The target was a SAM-dependent methyltransferase from Betaproteobacteria, with the sequence: MPDYYDAAQRHWDDANQLFSQDRLPNADQLFGLSAECALKAIMLPLGMLMTNGKPMDRRHGHVNVLWDEFITFANGKGQARYAAALGTTNPFINWNVKDRYENTTVVDAQVVTDHRNAAELAYGCLAQAIVDGVV

The starting design was a 73-residue minibinder: MKKFSLKIKKGEVIEIAVDADKNEEEVTLKKGNKNLNYQLFKAVLNNIKGKLTKKEFKILEKELKVLKKIAKQ

Predicted structure:
């Protein structure tokens, strides 16, 4: 069974270490995965359905789609405060798991910074859900 | 002196004490993840802000800034 809570923390820490070393493509990938895991860590206790160790709904997959789907999911579970915390614009629309195969120079520091800020927002949302007793 | 205790995942407890007269605070957080500690403290402050005087909140906000600096390293 996946441990999204642990994975969100690990990916965040590793992404920041890579970013501090100017290793932009891998840092960017891990910021996206950190945000993805943070959102799934909230969704699991709220009743996100799982099959074979992964979300049953294909829209509950990678963060570029999951960000918007989390907002719909949280609102549908009466947890609008977490949906509101993420805003109305998907900051990961230009992130893709397939980018891990791209040339080192394709990802610049501004893109990584924007994704880092978005991942921090998701991580803060997870922390708030923990303090609120949802997680 | 005011004290707050919150239970979180795995039975762990976050404890906060603040004494505006003595200009003192104490925060007990889980060891290890610096960013999680910062984000958890921030969330606790968000929830208890309405129960604090301005002086008490300012003392705790100062500690939040310390935790933020630690989390950025």
């Amino acid at each position: 069974m996946p441990d999204y809570y642990d994975a969100a923390q690990r990916h965040w820490d590793d992404a920041n270490q890579l970013f501090s070393q100017d290793r932009l493509p891998n840092a960017d990938q891990l910021f996206g995965l950190s945000a993805e895991c943070a959102l799934k860590a909230i969704m699991l206790p709220l009743g996100m359905l799982m099959t074979n160790g992964k979300p049953m709904d294909r829209r509950h997959g990678h963060v570029n789609v999951l960000w918007d789907e989390f907002i719909t999911f949280a609102n549908g579970k009466g947890q609008a405060r977490y949906a509101a915390a993420l805003g109305t614009t998907n900051p990961f629309i230009n992130w893709n798991v397939k980018d891990r195969y791209e040339n080192t120079t394709v990802v610049d520091a501004q893109v990584v910074t924007d994704h880092r800020n978005a991942a921090e927002l998701a991580y803060g949302c997870l922390a708030q859900a923990i303090v609120d007793g949802v997680v | 002196m005011k004290k707050f205790s919150l239970k979180i995942k795995k039975g762990e407890v976050i404890e906060i004490a603040v004494d505006a007269d003595k200009n003192e605070e104490e925060v007990t957080l889980k060891k290890g993840n610096k960013n999680l500690n910062y984000q958890l403290f921030k969330a606790v402050l968000n929830n208890i802000k309405g129960k604090l005087t301005k002086k008490e909140f300012k003392i705790l906000e100062k500690e939040l800034k310390v935790l933020k600096k630690i989390a950025k390293q």

The site was largely helical, comprising target residues Y5, Q9, W12 and D13 and the exposed face of the stretch from E120 to V135. The binder met it mainly through its first helix, assisted by the preceding loop and its first strand. All structures and outcomes described here were computed, and none was measured. Each variant was made from, and compared with, the best design so far, termed the template.

## Variant 1: L36Y

Binder residue L36, in the first helix, only grazed target Y5, Q9 and Y123. Relative to the template, L36Y was predicted to bind far worse. No reliable pose emerged, possibly because the rigid ring could not be accommodated.

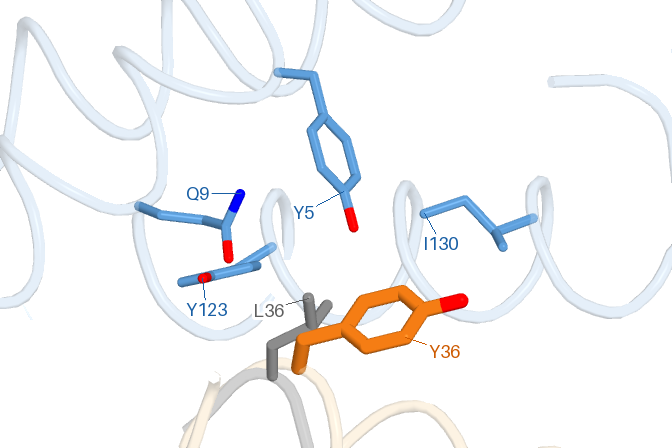
L36Y laid onto the template's pose, with the old side chain gray, the new one orange, and target Y5, Q9, Y123 and I130 blue. In every panel, a dashed line is a polar contact in that particular model; the text goes by what most predictions agree on, which may be fewer bonds.

## Variant 2: A43F

Further along that helix, A43 rested against target Q128 and V131. Of the template and A43F, the better predicted binder was the template. Phenylalanine kept both partners, but the binder shifted, perhaps to make room for the ring. Among other changes, its N33 gained hydrogen bonds to target Q9, while its V44 left target V131 and its N47 lost the bond to target Q128.

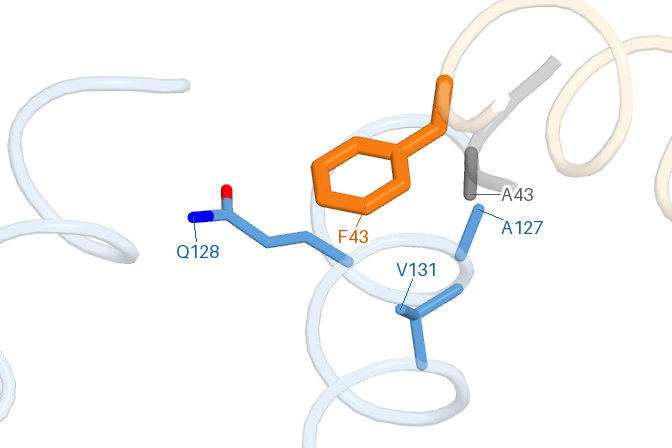
A43F with target A127, Q128 and V131.

## Variant 3: A43L

A43L placed an aliphatic side chain where alanine met target Q128 and V131. This variant was expected to bind about as well as the template, which was retained. Leucine additionally reached target A127, and binder N33 and L36 gained contacts, but binder K9, V44 and N47 each lost one. Gains and losses apparently cancelled.

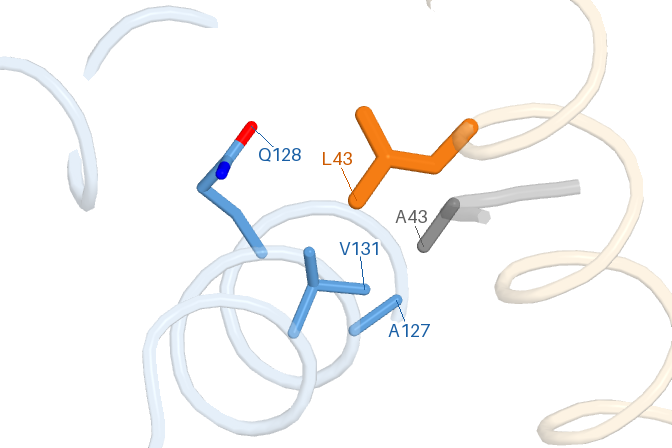
A43L with target A127, Q128 and V131.

## Variant 4: N33I

N33, in the binder's loop, hydrogen-bonded to target D13 and Y123. Compared with the template, N33I was predicted to bind much more weakly. It could not be placed with confidence, plausibly because an isoleucine side chain can form neither bond.

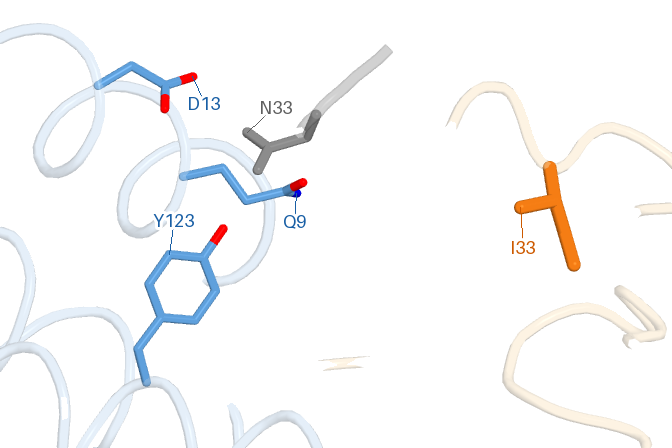
N33I laid onto the template's pose, with target Q9, D13 and Y123.

## Variant 5: L40M

L40, in the binder's first helix, lay against target A127 and I130. Between L40M and the template, the prediction favored neither, and the template was kept. Methionine contacted target V131 instead, suggesting that a flexible nonpolar chain could find comparable packing on this hydrophobic patch.

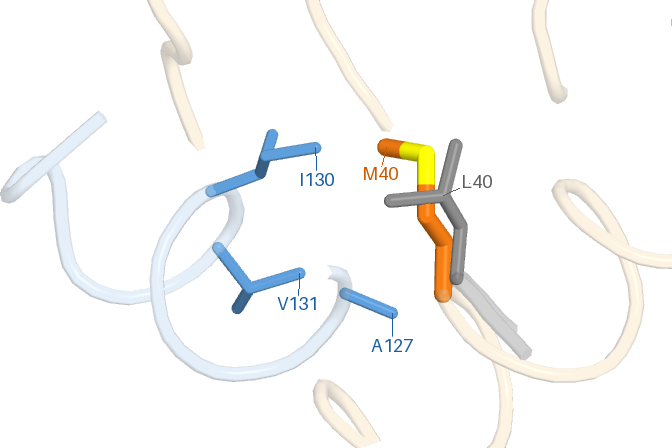
L40M with target A127, I130 and V131.

## Variant 6: L40G

L40G removed the side chain that covered target A127 and I130. The variant was expected to bind far less avidly than the template. It had no dependable pose; glycine probably both forfeited the packing and loosened the helix.

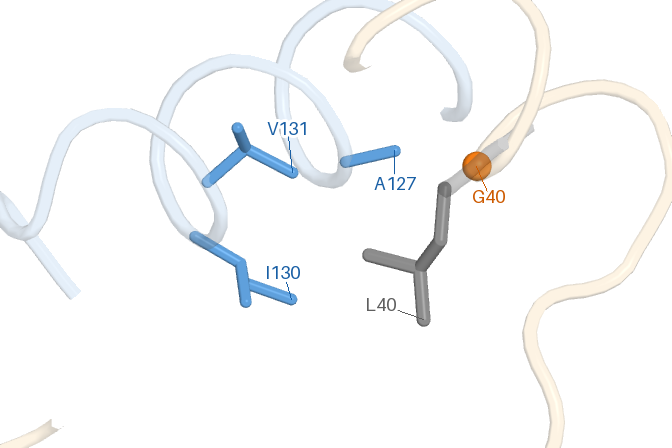
L40G laid onto the template's pose, with target A127, I130 and V131.

## Variant 7: A43E

A43E introduced a negative charge where alanine touched target Q128 and V131. Relative to the template, predicted binding was far poorer. No convincing complex formed, perhaps because the carboxylate would lie against nonpolar V131 and near the target's acidic D132.

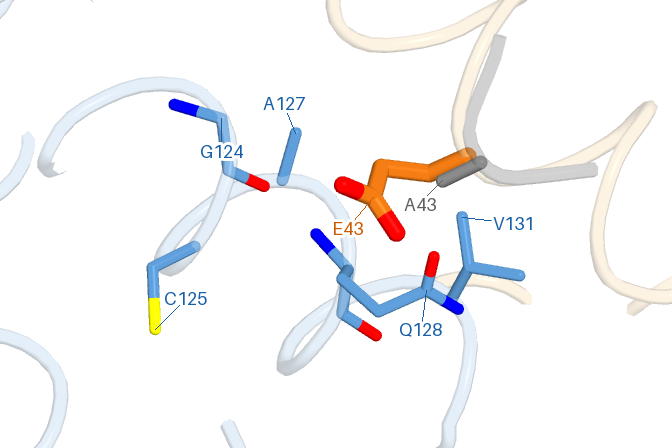
A43E laid onto the template's pose, with target G124, C125, A127, Q128 and V131.

## Variant 8: L40F

L40F exchanged the leucine on target A127 and I130 for an aromatic residue. Of the two designs, the template was by far the better predicted binder. The variant's placement was uncertain, which suggested that shape mattered here as well as hydrophobicity.

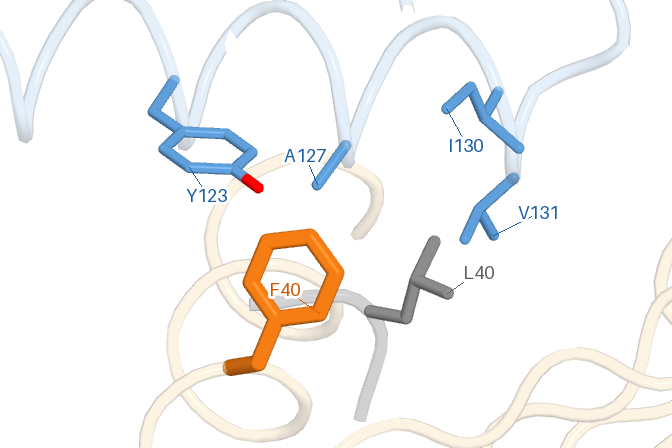
L40F laid onto the template's pose, with target Y123, A127, I130 and V131.

## Variant 9: A43Y

A43Y put tyrosine in place of the alanine facing target Q128 and V131. It was expected to bind much less tightly than the template. No trustworthy pose was found; the cost of burying a hydroxyl may have compounded the bulk already seen with phenylalanine.

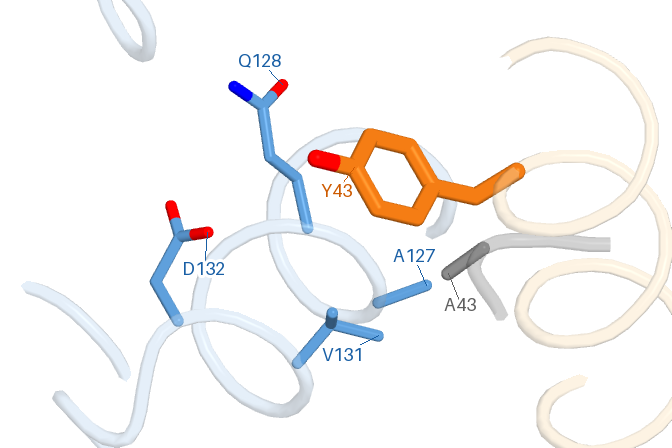
A43Y with target A127, Q128, V131 and D132.

## Variant 10: L36V

L36V shortened the leucine that brushed target Y5, Q9 and Y123. Against the template, it was predicted to bind far worse. The binder found no definite position, possibly because valine, branched at its β-carbon, suits a helix poorly.

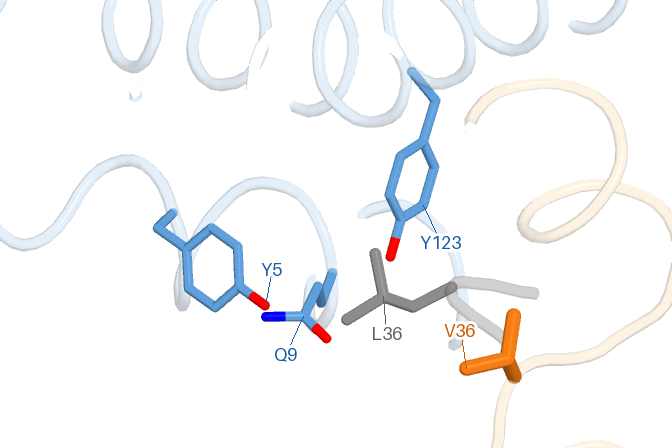
L36V laid onto the template's pose, with target Y5, Q9 and Y123.

## Variant 11: Y38F

Y38F removed the hydroxyl from a tyrosine in the binder's first helix that scarcely reached target E120. Of the pair, the template was predicted to bind far better. The variant lacked a reliable pose, an effect that so marginal a contact did not explain.

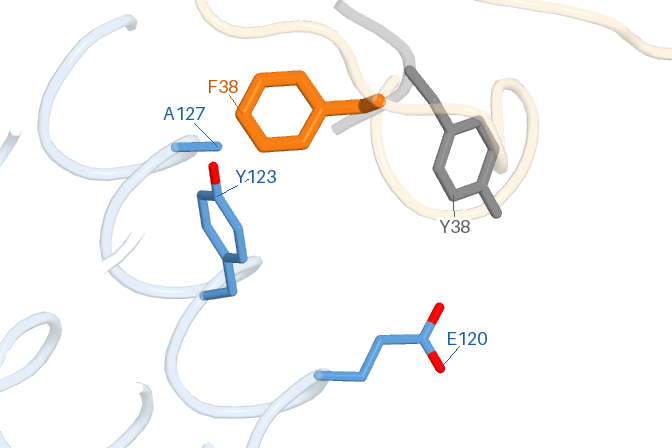
Y38F laid onto the template's pose, with target E120, Y123 and A127.

## Variant 12: L36A

L36A reduced the leucine skimming target Y5, Q9 and Y123 to a methyl side chain. It was expected to bind much as the template did, and was not carried forward. Binder A36 and Q39 both settled against target Y123, while binder K72 formed a salt bridge with target E120 but approached the target's like-charged R116. Leucine's bulk thus seemed dispensable.

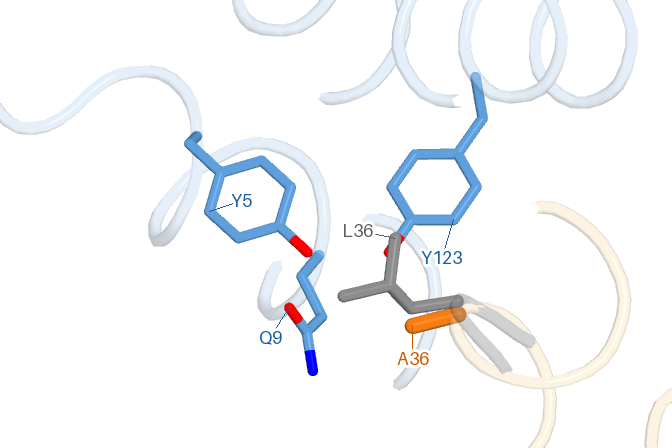
L36A with target Y5, Q9 and Y123.

## Variant 13: A43D

A43D set a short acidic side chain where alanine contacted target Q128 and V131. Relative to the template, modelled binding fell sharply. As with glutamate, no credible pose remained, consistent with a penalty for burying negative charge here.

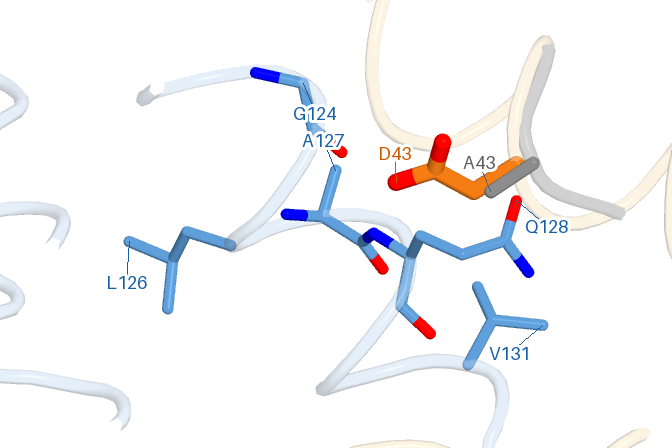
A43D laid onto the template's pose, with target G124, L126, A127, Q128 and V131.

## Variant 14: N33G

N33G deleted the amide that bonded to target D13 and Y123. The better predicted binder, by a wide margin, was the template. The variant could not be positioned reliably, probably reflecting the lost hydrogen bonds and a more mobile loop.

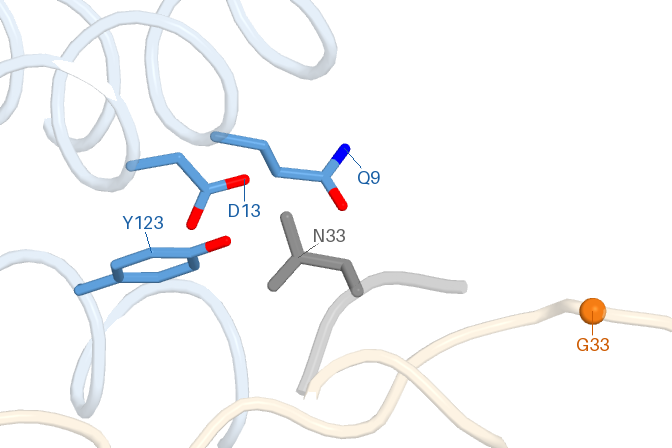
N33G laid onto the template's pose, with target Q9, D13 and Y123.

## Variant 15: L36I

L36I moved the branch point of the side chain that lightly touched target Y5, Q9 and Y123. It was expected to bind less avidly than the template. The binder adopted a different pose, with isoleucine only grazing target Y5, Q9 and I130. As with valine, β-branching was a plausible cause.

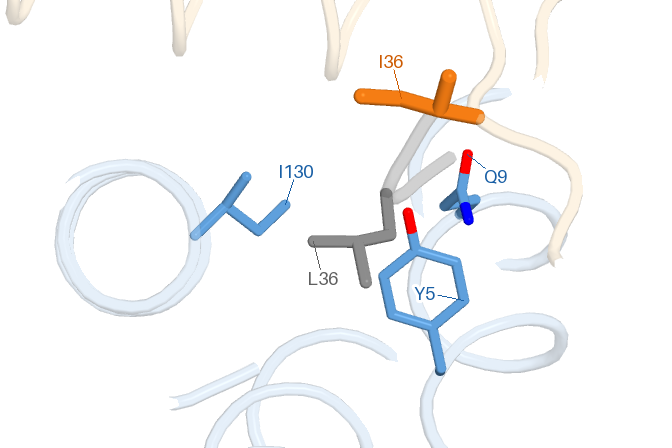
L36I with target Y5, Q9 and I130, the template laid onto the new pose.

## Variant 16: N35K

N35, early in the binder's first helix, lay against target W12 and Y123. Relative to the template, N35K was predicted to bind worse. Lysine made no persistent contact, binder N33 lost its bond to target D13, and binder L40 left target I130. The charged chain may have preferred solvent to this aromatic surface.

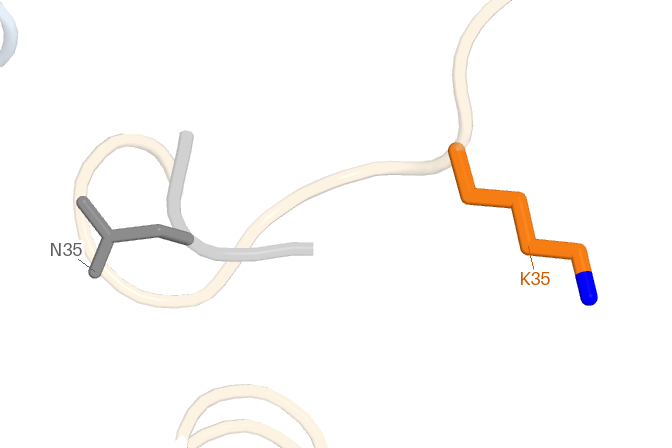
N35K with the template laid onto the new pose and no target residue near enough to be drawn.

## Variant 17: L36M

L36M substituted an unbranched chain for the leucine loosely touching target Y5, Q9 and Y123. Of the two designs, the variant was by far the better predicted binder, and it became the template. Methionine packed against all three residues and target L126. Binder Q39 gained a hydrogen bond to target E120, although binder K72 neared the target's like-charged R116. Reach and flexibility probably let methionine fill a space that branched or aromatic residues could not.

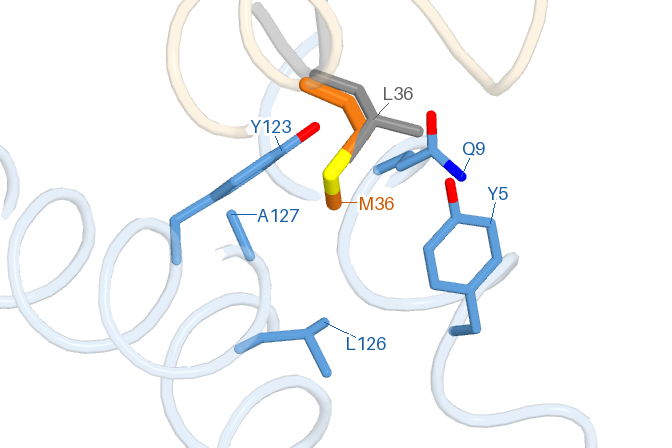
L36M with target Y5, Q9, Y123, L126 and A127.

## Variant 18: N35F

On the template carrying M36, N35F replaced the asparagine lying against target W12 and Y123. The variant was expected to bind more avidly and became the template in turn. Phenylalanine kept both partners and added target E120, while binder Q39 lost its bond to E120 and binder K72 moved away from target R116. A ring likely complemented the two aromatic residues better than an amide did.

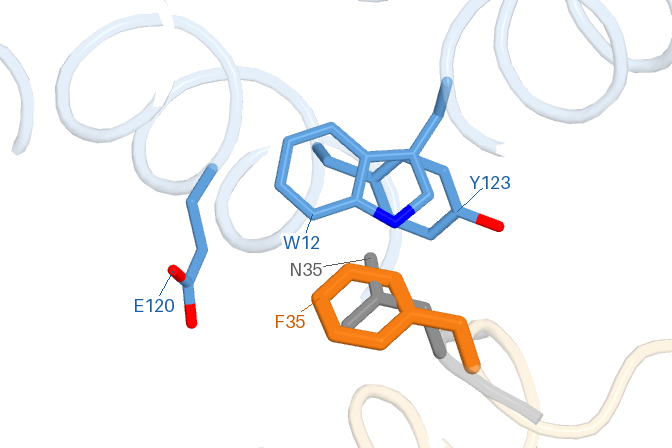
N35F with target W12, E120 and Y123.

## Variant 19: N33R

In the template carrying F35 and M36, binder N33 rested on target Q9 and bonded to D13 and Y123. Relative to this template, N33R was predicted to bind far worse. The pose changed, and arginine held no stable contact. Although opposite in charge to target D13, it was probably too long to reproduce asparagine's geometry.

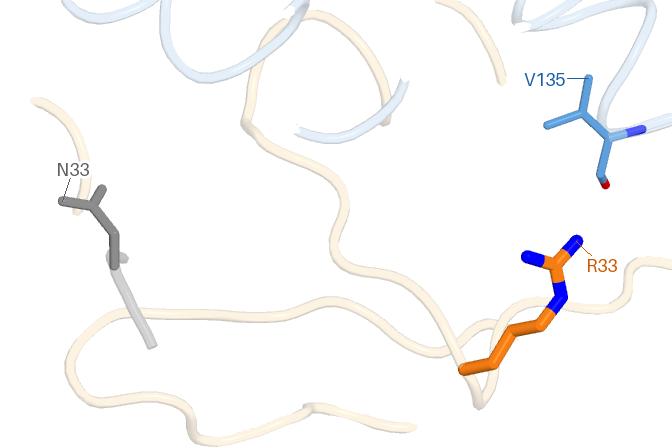
N33R with target V135, the template laid onto the new pose.

## The final design and the target's preferences

The best design carried L36M and N35F and was predicted to bind far better than the start, with a confidently modelled interface: MKKFSLKIKKGEVIEIAVDADKNEEEVTLKKGNKFMNYQLFKAVLNNIKGKLTKKEFKILEKELKVLKKIAKQ

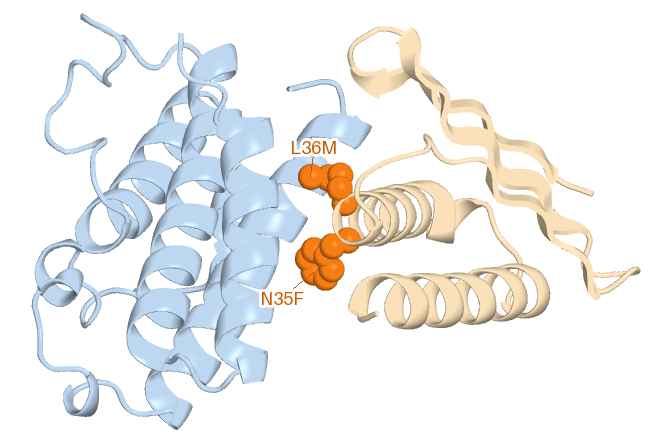
The final complex, with the target pale blue, the binder pale orange and the substituted side chains as orange spheres.

The predictions favored close nonpolar packing around target Y123. Binder position 35 did best with an aromatic ring against target W12, E120 and Y123, and position 36 with a long, unbranched methionine, which in the final complex met target Y5, Q9, Y123 and A127. Beside them, binder N33 supplied hydrogen bonds to target D13 and Y123 and tolerated none of the replacements tried.

On the target's A127, I130 and V131 patch, the predictions favored leucine or methionine at binder position 40 and alanine or leucine at 43. Binder L6, I8, Q39 and V44 added packing, N46 and N47 bonded to target Q128, and N47 also to target D132, although none of these binder positions was varied. The computed results argued against lysine at 35, tyrosine or β-branched residues at 36, glycine or phenylalanine at 40, acidic or aromatic residues at 43 and, for reasons that remained unclear, removing the hydroxyl of binder Y38.